Fitting a nanobody to an exported protein from Corynebacterium

A binder that covers a greasy surface must also accommodate the polar groups that it cuts off from water. This site on an exported protein from Corynebacterium posed that problem, with a largely helical surface on which aliphatic and aromatic side chains lay among glutamines, serines and a few charged residues.

Target sequence: MGSVPSLRPAHQHDAAMVLALTLGAGFRASEVAHATGPFDPAQGLVTASGFRDLAPRQVPIAQVVLGQMSAFLEPVPAGRTLIRPARVATTTRLVGRFVARAWPEPPNLRRLRSSWIVGALSTGIDPSCLSDLAGTCDLTPYAAWARIPATQVADPRLIVPGTPGVWEVRYA

Starting nanobody: QLQLVESGGGLVQAGGSMRLSCAASGSSIDFRMGWHRQAPGKQRELVAAILFGFTDYDDSVKGRFTISRDNTKNTVYLQMNSLKVEDTAVYYCAREYFFFTPEYYWGQGTQVTVSS

In silico complex, binder last:
């Protein structure tokens, strides 16, 4: 099985979008399957459709991931899923099947989301801001991986909020 | 602890080929891996990067260099063809640790010298 770039262009878009949404924006697998346009690769802004009781949230794709994937990403019109936008509907099961076939060693989407959360925590981002971006009320399970005391993650006043470098220098 | 060890460098005639290897230990190479180079008196620059099969190349090496990865050997390769004198540099394997703040783990480097 060849590399992901050897796939047809539509499949390359889907593979790049899986990485952009998980490693680049922290989406859960169900959020990957249900995310819809509009999407503009130049802006790199995506909306998670809400998980359980959580409201939809807008997340910028991490620029290192976006920069590497942008040549393979196509614009997606409003109302179409970001994965397989030519299809009427996309399910978590269909995304899982695609991922299993697109890579010789498929990425673990939960691990990619965790890597995004841990990476963001390690930059000193305000935990309440990260909770909103990640769509979770509890970042404590990730604190040990980020080498941040759980008390600092649970109390955002202990972390300097709004450091411009968290999101401004991530790709400088 | 991640360690990166480059090999495969040396002296080669212009127009020749060379393959660099970067063996990783202590961690997987699933995240973005790259080759950078630094000529004497110049800043280190990205040559090629790979992330889950997606590749990116500096314009000066497109079509001549190919980055690849073998996960069973935890090794990243740089195949360099049609070498030019201006490709002479120390080549470093690197892993970007965090996507939000560029932090690199560097290997020790391997010298590539292209003679005319």
């Amino acid at each position: 099985m060849g590399s992901v770039p050897s796939l047809r262009p539509a499949h390359q878009h889907d593979a790049a979008m899986v990485l952009a949404l998980t490693l680049g924006a922290g989406f859960r697998a169900s959020e990957v399957a249900h995310a819809t346009g509009p999407f503009d690769p130049a802006q790199g802004l995506v909306t998670a459709s809400g998980f359980r009781d959580l409201a939809p949230r807008q997340v910028p794709i991490a620029q290192v991931v976006l920069g590497q994937m942008s040549a393979f990403l196509e614009p997606v019109p409003a109302g179409r899923t970001l994965i397989r936008p030519a299809r009427v509907a996309t399910t978590t099961r269909l995304v899982g099947r695609f991922v299993a076939r697109a890579w010789p060693e498929p990425p673990n989407l939960r691990r990619l989301r965790s890597s995004w959360i841990v990476g963001a925590l390690s930059t000193g981002i305000d935990p309440s801001c990260l909770s909103d971006l990640a769509g979770t009320c509890d970042l404590t399970p990730y604190a040990a991986w980020a080498r941040i005391p759980a008390t600092q993650v649970a109390d955002p006043r202990l972390i300097v909020p709004g450091t411009p470098g968290v999101w401004e220098v991530r790709y400088a | 602890q991640l360690q990166l060890v480059e090999s495969g460098g040396g002296l080669v005639q212009a127009g020749g080929s060379m393959r660099l290897s970067c063996a990783a230990s202590g961690s997987s190479i699933d995240f973005r891996m790259g080759w950078h180079r630094q000529a004497p008196g110049k800043q280190r620059e990205l040559v090629a990067a790979i992330l889950f099969g997606f590749t990116d190349y500096d314009d000066s090496v497109k079509g001549r260099f190919t980055i690849s990865r073998d996960n069973t050997k935890n090794t990243v390769y740089l195949q360099m063809n049609s070498l030019k004198v201006e490709d002479t540099a120390v080549y470093y394997c690197a892993r970007e640790y965090f996507f939000f703040t560029p932090e690199y783990y560097w290997g020790q480097g391997t010298q590539v010298t292209v003679s005319s």

All structures were computed rather than measured, as was every judgment of whether a mutation helped, hurt or left binding alone. Residues are numbered sequentially along each chain, not by an antibody scheme.

In the starting model, the binder's CDR2 loop laid Leu51, Phe52 and Phe54 against the region around target Leu19 and Met69. CDR1 reached target Arg111 and Gln68, while CDR3 covered a patch that included target Val64 and Trp116. This nanobody was the first working design, and each round was built on, and compared with, the best design so far.

Round 1 combined F31P+F54Y. Binder Phe31, in CDR1, had rested on target Leu23 and Ser115. Binder Phe54 had sat among target Val4, Ala15, Ala16, Leu19, Met69 and Phe72, with a backbone hydrogen bond to Gln68. The pair sharply decreased the predicted affinity and was discarded. The variant could not be placed reliably on the target. Proline may have distorted CDR1, or the tyrosine hydroxyl may have suited its nonpolar surroundings badly, but the effects could not be separated.

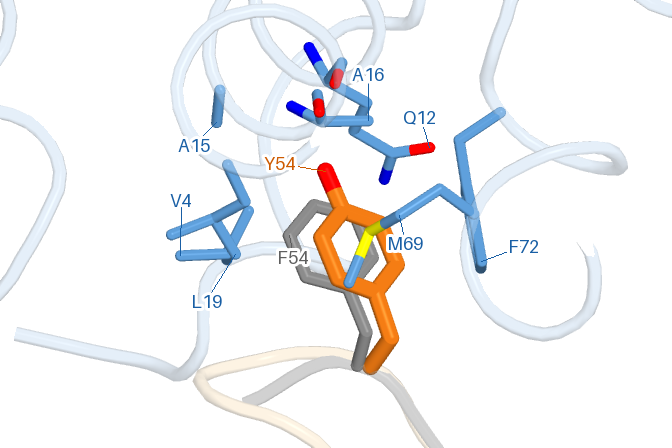
F54Y laid onto the earlier design's pose, with the old side chain gray, the new one orange and target residues, including Leu19, Met69 and Phe72, blue. Throughout, dashed lines are the polar contacts of just the one model drawn; the text counts only contacts that most of the models share.

Round 2 made T101S in CDR3, where the threonine had no lasting contact with the target. Once it was made, the modelled interaction was about the same, and the working design kept threonine. Serine found no steady partner either, so the lost methyl group had probably contributed little.

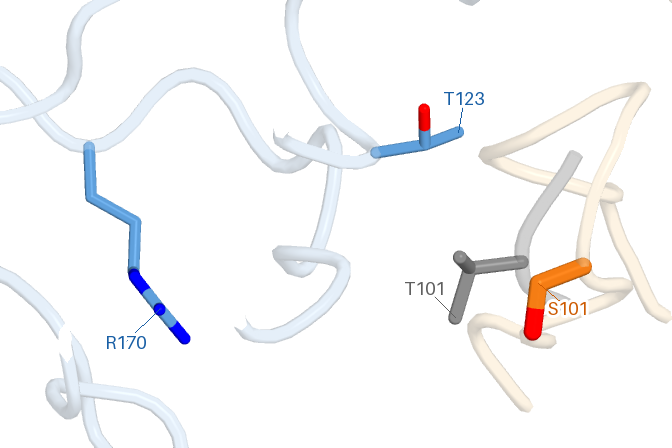
T101S, shown with target Thr123 and Arg170.

Round 3 made A49T in CDR2, where the alanine had only grazed target Gln68. With this mutation, binding was predicted to be better, and Thr49 entered the working design. The threonine formed a hydrogen bond to Gln68. A glutamine amide can both donate and accept hydrogen bonds, and giving it another partner plausibly accounted for the gain.

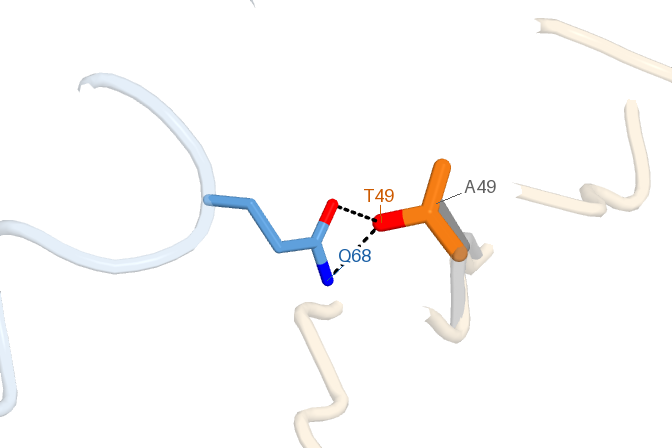
A49T beside target Gln68.

Round 4 made F54S alone, replacing the CDR2 ring that lay among target Ala16, Leu19, Met69, Phe72 and their neighbours. In the predictions, the binder bearing it fell far short of the working design, and Phe54 stayed. No dependable bound arrangement emerged. Serine is small and polar, and it probably left this hydrophobic hollow unfilled.

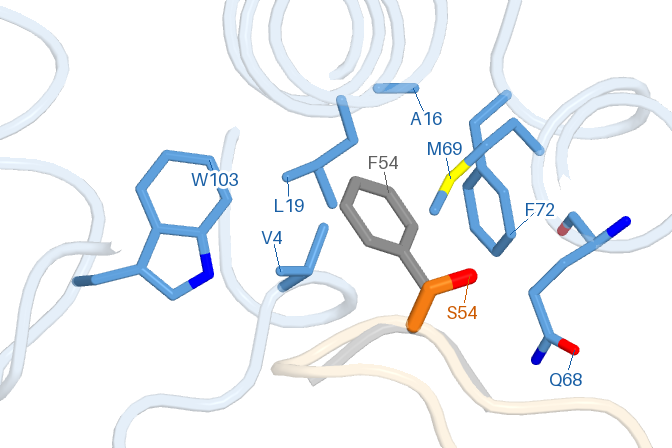
F54S laid onto the earlier design's pose, among target Leu19, Gln68, Met69 and Phe72.

Round 5 made F99P in CDR3. In the working design of that stage, Phe99 only brushed target Gly119. The change left the computed affinity essentially unaltered and was not adopted. Proline packed against target Trp116, the binder shifted, and its Arg32 lost contact with target Val64. The gain and the loss may have roughly cancelled.

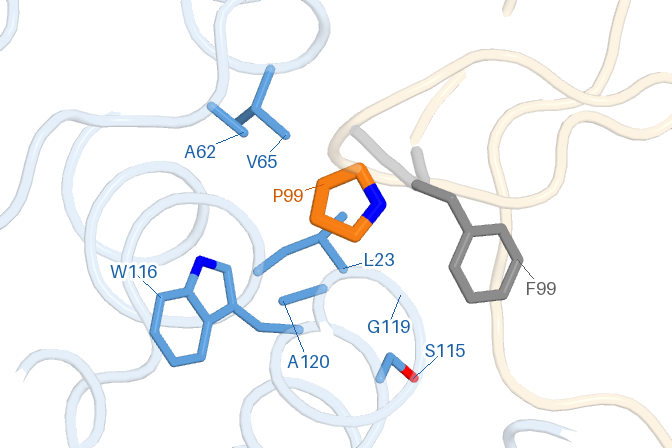
F99P, shown with target Trp116, Gly119 and Ala120.

Round 6 combined L51K+F52M in CDR2. Binder Leu51 had touched target Leu23, Gln68 and Met69. Binder Phe52 had lain against target Leu19, Trp103, Pro107 and Leu112, with a backbone hydrogen bond to Trp103. Once both were replaced, the predicted interaction was severely undermined, and neither mutation was kept. The model offered no trustworthy placement. Burying a lysine charge is costly, and flexible methionine lacks a ring's flat face, so either could have been responsible.

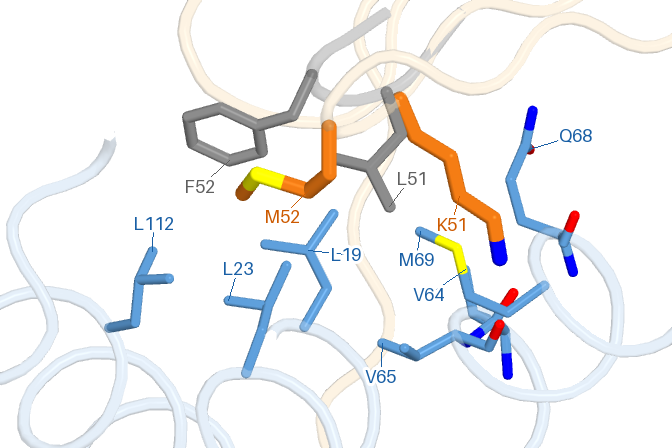
L51K+F52M laid onto the earlier design's pose, near target Leu19, Leu23, Met69 and Leu112.

Round 7 made R32N in CDR1, where the arginine had leaned on target Val64 and hydrogen-bonded to Gln68. With asparagine there, binding was expected to be much poorer, so arginine remained. Asparagine still made both kinds of contact, while the binder shifted and its Glu96 gained packing against Val64. The contacts alone did not explain the loss, although arginine's length or charge may have mattered.

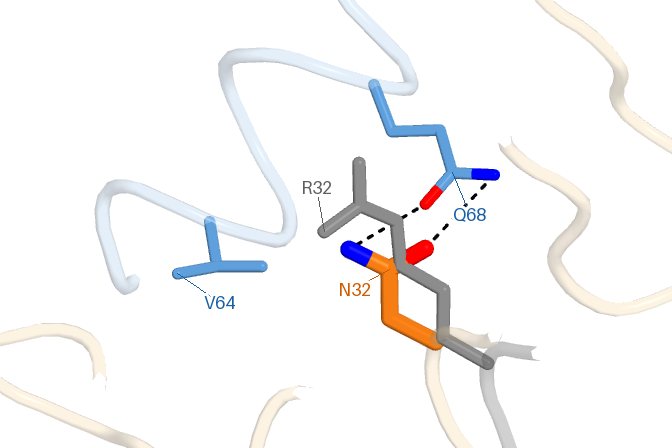
R32N beside target Val64 and Gln68.

Round 8 made R32A, cutting the same side chain, which met target Val64 and Gln68, back to a methyl group. The binder bearing alanine was predicted to underperform the working design by a wide margin and was set aside. Its position on the target was uncertain. Alanine and asparagine are both shorter than arginine and uncharged, which suggested a need for reach, positive charge or both.

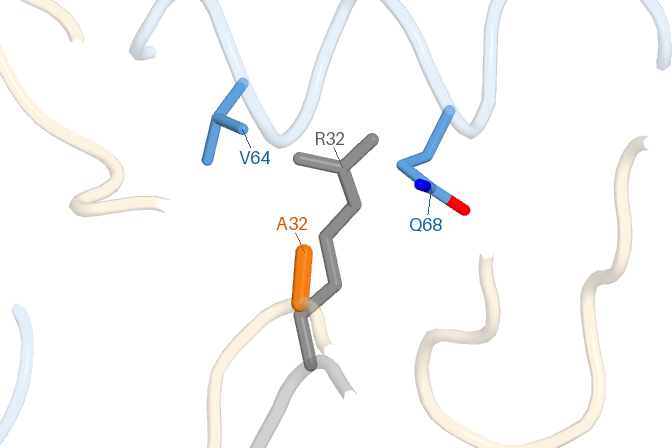
R32A, shown with target Val64 and Gln68.

Round 9 made F100I in CDR3, where the ring had contacted target Ala62, Trp116, Gly119, Ala120 and Thr123. The change decreased the predicted affinity and was not carried forward. In a shifted pose, isoleucine kept target Trp116, Gly119 and Thr123 and added Trp167, but lost Ala62 and Ala120. Isoleucine is hydrophobic too, so its shape, branched close to the backbone, may have been the difficulty.

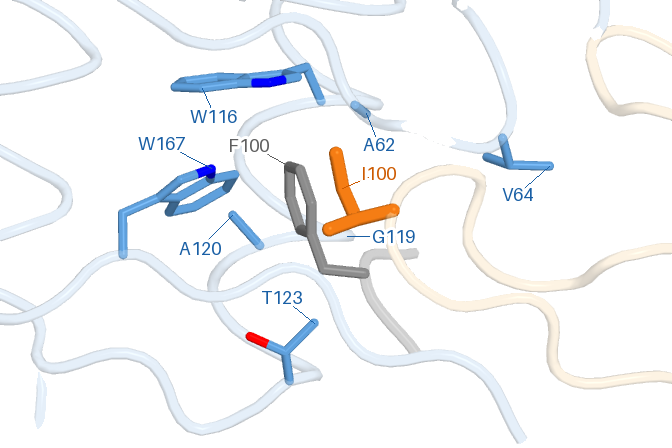
F100I among target Trp116, Gly119, Thr123 and Trp167.

Round 10 combined F52Y+D56N in CDR2. Binder Phe52 still lay against target Leu19, Trp103, Pro107 and Leu112, whereas binder Asp56 scarcely reached target Gln68. Once the pair was introduced, the modelled interaction was strengthened, and both joined Thr49 in the working design. The pose shifted, but tyrosine preserved the ring's packing partners and the backbone hydrogen bond to Trp103. Asn56 gained a hydrogen bond to the backbone of Gln68, perhaps because an amide can donate one where a carboxylate cannot. That was a plausible source of the gain, though neither mutation was tested alone.

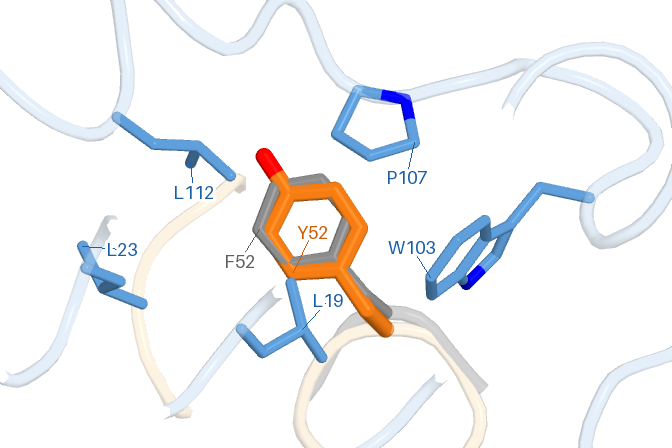
F52Y among target Leu19, Trp103, Pro107 and Leu112.

Round 11 made Y52H, exchanging the ring that met target Leu19, Trp103, Pro107 and Leu112 for an imidazole. With histidine, binding was predicted to be far poorer, and tyrosine stayed. No convincing complex was obtained. Histidine is aromatic, but it was probably too small and polar for a surface that had accepted phenylalanine and tyrosine.

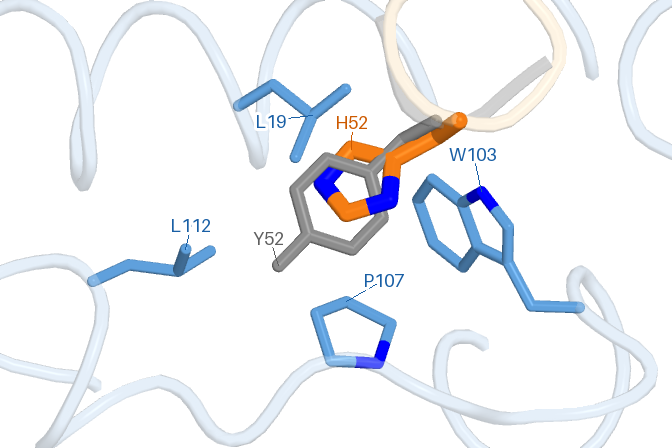
Y52H laid onto the earlier design's pose, with target Leu19, Trp103, Pro107 and Leu112.

Round 12 made G53W in CDR2, where the glycine had lightly touched target Pro5. The binder bearing tryptophan did far worse than the working design in the calculations, and glycine was retained. The indole lay against target Trp103, Pro104 and Glu105, and the binder moved. Despite those new contacts, its bulk, or the loss of glycine's backbone freedom, may have disturbed the seating of the binder's neighbouring rings.

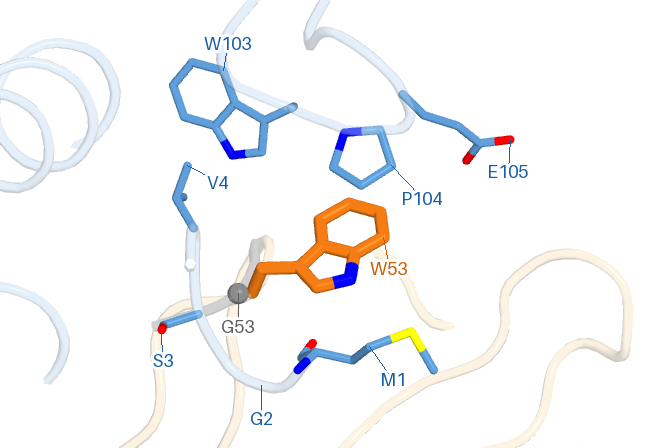
G53W, shown with target Val4, Trp103, Pro104 and Glu105.

Round 13 made Y52D, again replacing the ring that rested on target Leu19, Trp103, Pro107 and Leu112. The change greatly decreased the computed affinity and was dropped. The variant had no well-defined binding position. Aspartate probably both removed packing and brought a charge to a nonpolar patch, consistent with a preference for a large, mostly hydrophobic ring.

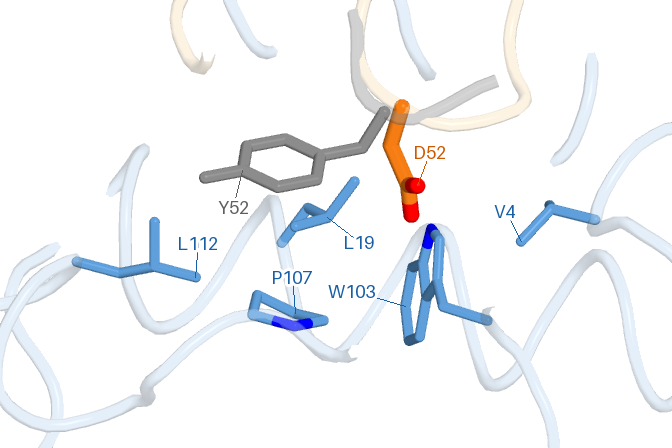
Y52D laid onto the earlier design's pose, near target Leu19, Trp103, Pro107 and Leu112.

Round 14 made D30L in CDR1. Binder Asp30 had formed a salt bridge with target Arg111 at the start, although in the current model they hardly met. Once leucine was in place, the predicted interaction was weakened, so aspartate stayed. Leucine only skimmed target Leu23, Arg111, Leu112 and Ser115. The pose shifted, and binder Phe99 gained a backbone-to-backbone hydrogen bond with target Val64. Charges attract even without close contact, so losing the acid near Arg111 may have outweighed these additions.

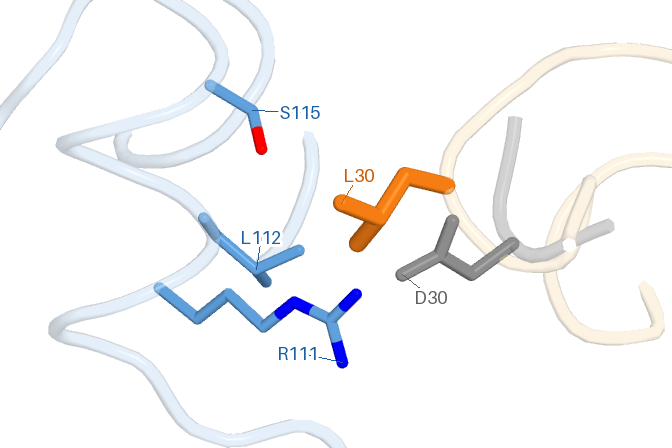
D30L beside target Arg111, Leu112 and Ser115.

Round 15 made F100L in CDR3, where the ring now rested on target Trp116 and Ala120. With leucine, binding was expected to be better, and the mutation was adopted. Leu100 packed against different target residues, Val166 and Trp167. Leucine branches farther from the backbone than isoleucine and may have let the loop settle more comfortably, although the two were tested in different working designs.

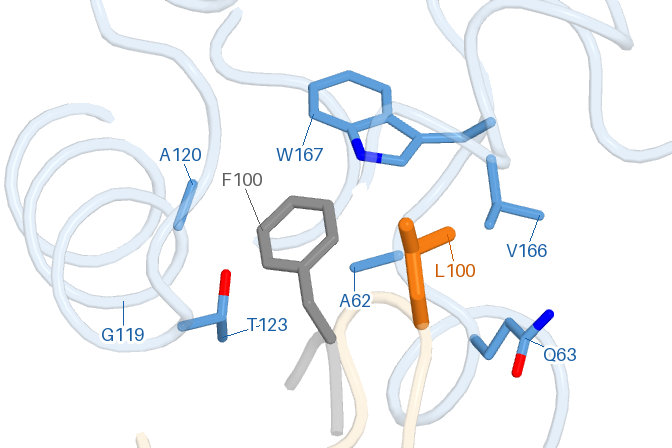
F100L, shown with target Ala120, Thr123, Val166 and Trp167.

The best design overall carried A49T+F52Y+D56N+F100L. It was predicted to bind far better than the starting nanobody, and its interface was modelled with confidence.

Final nanobody: QLQLVESGGGLVQAGGSMRLSCAASGSSIDFRMGWHRQAPGKQRELVATILYGFTNYDDSVKGRFTISRDNTKNTVYLQMNSLKVEDTAVYYCAREYFFLTPEYYWGQGTQVTVSS

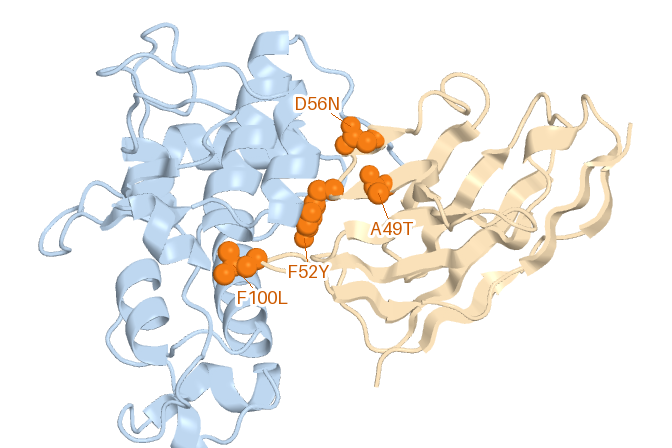
The final complex, with the target pale blue, the binder pale orange and the side chains changed by A49T+F52Y+D56N+F100L as orange spheres.

Taken together, the predictions favored a hydrophobic core in CDR2. Binder Leu51 lay on target Leu23 and Met69, phenylalanine or tyrosine at binder position 52 met target Leu19, Pro107 and Leu112, and binder Phe54 filled the space by target Ala16 and Phe72. Between those rings, glycine was preferred to tryptophan, and it ended with a backbone hydrogen bond to target Val4. Beside the core, the favored design supplied polar partners: binder Arg32, Thr49 and Asn56 for target Gln68, and binder Asp30 for target Arg111 and Ser115.

In CDR3, the predictions favored leucine at position 100, against target Val166 and Trp167. Binder positions 99 and 101 had tolerated proline and serine earlier, but that tolerance might not carry over, since in the final model binder Phe99 packed against target Trp116 and Ala120 and, with binder Phe98, hydrogen-bonded to the target backbone. The models argued against small polar or charged replacements for the CDR2 rings, great bulk at binder position 53, a shorter neutral residue in place of binder Arg32, and a hydrophobic one in place of binder Asp30.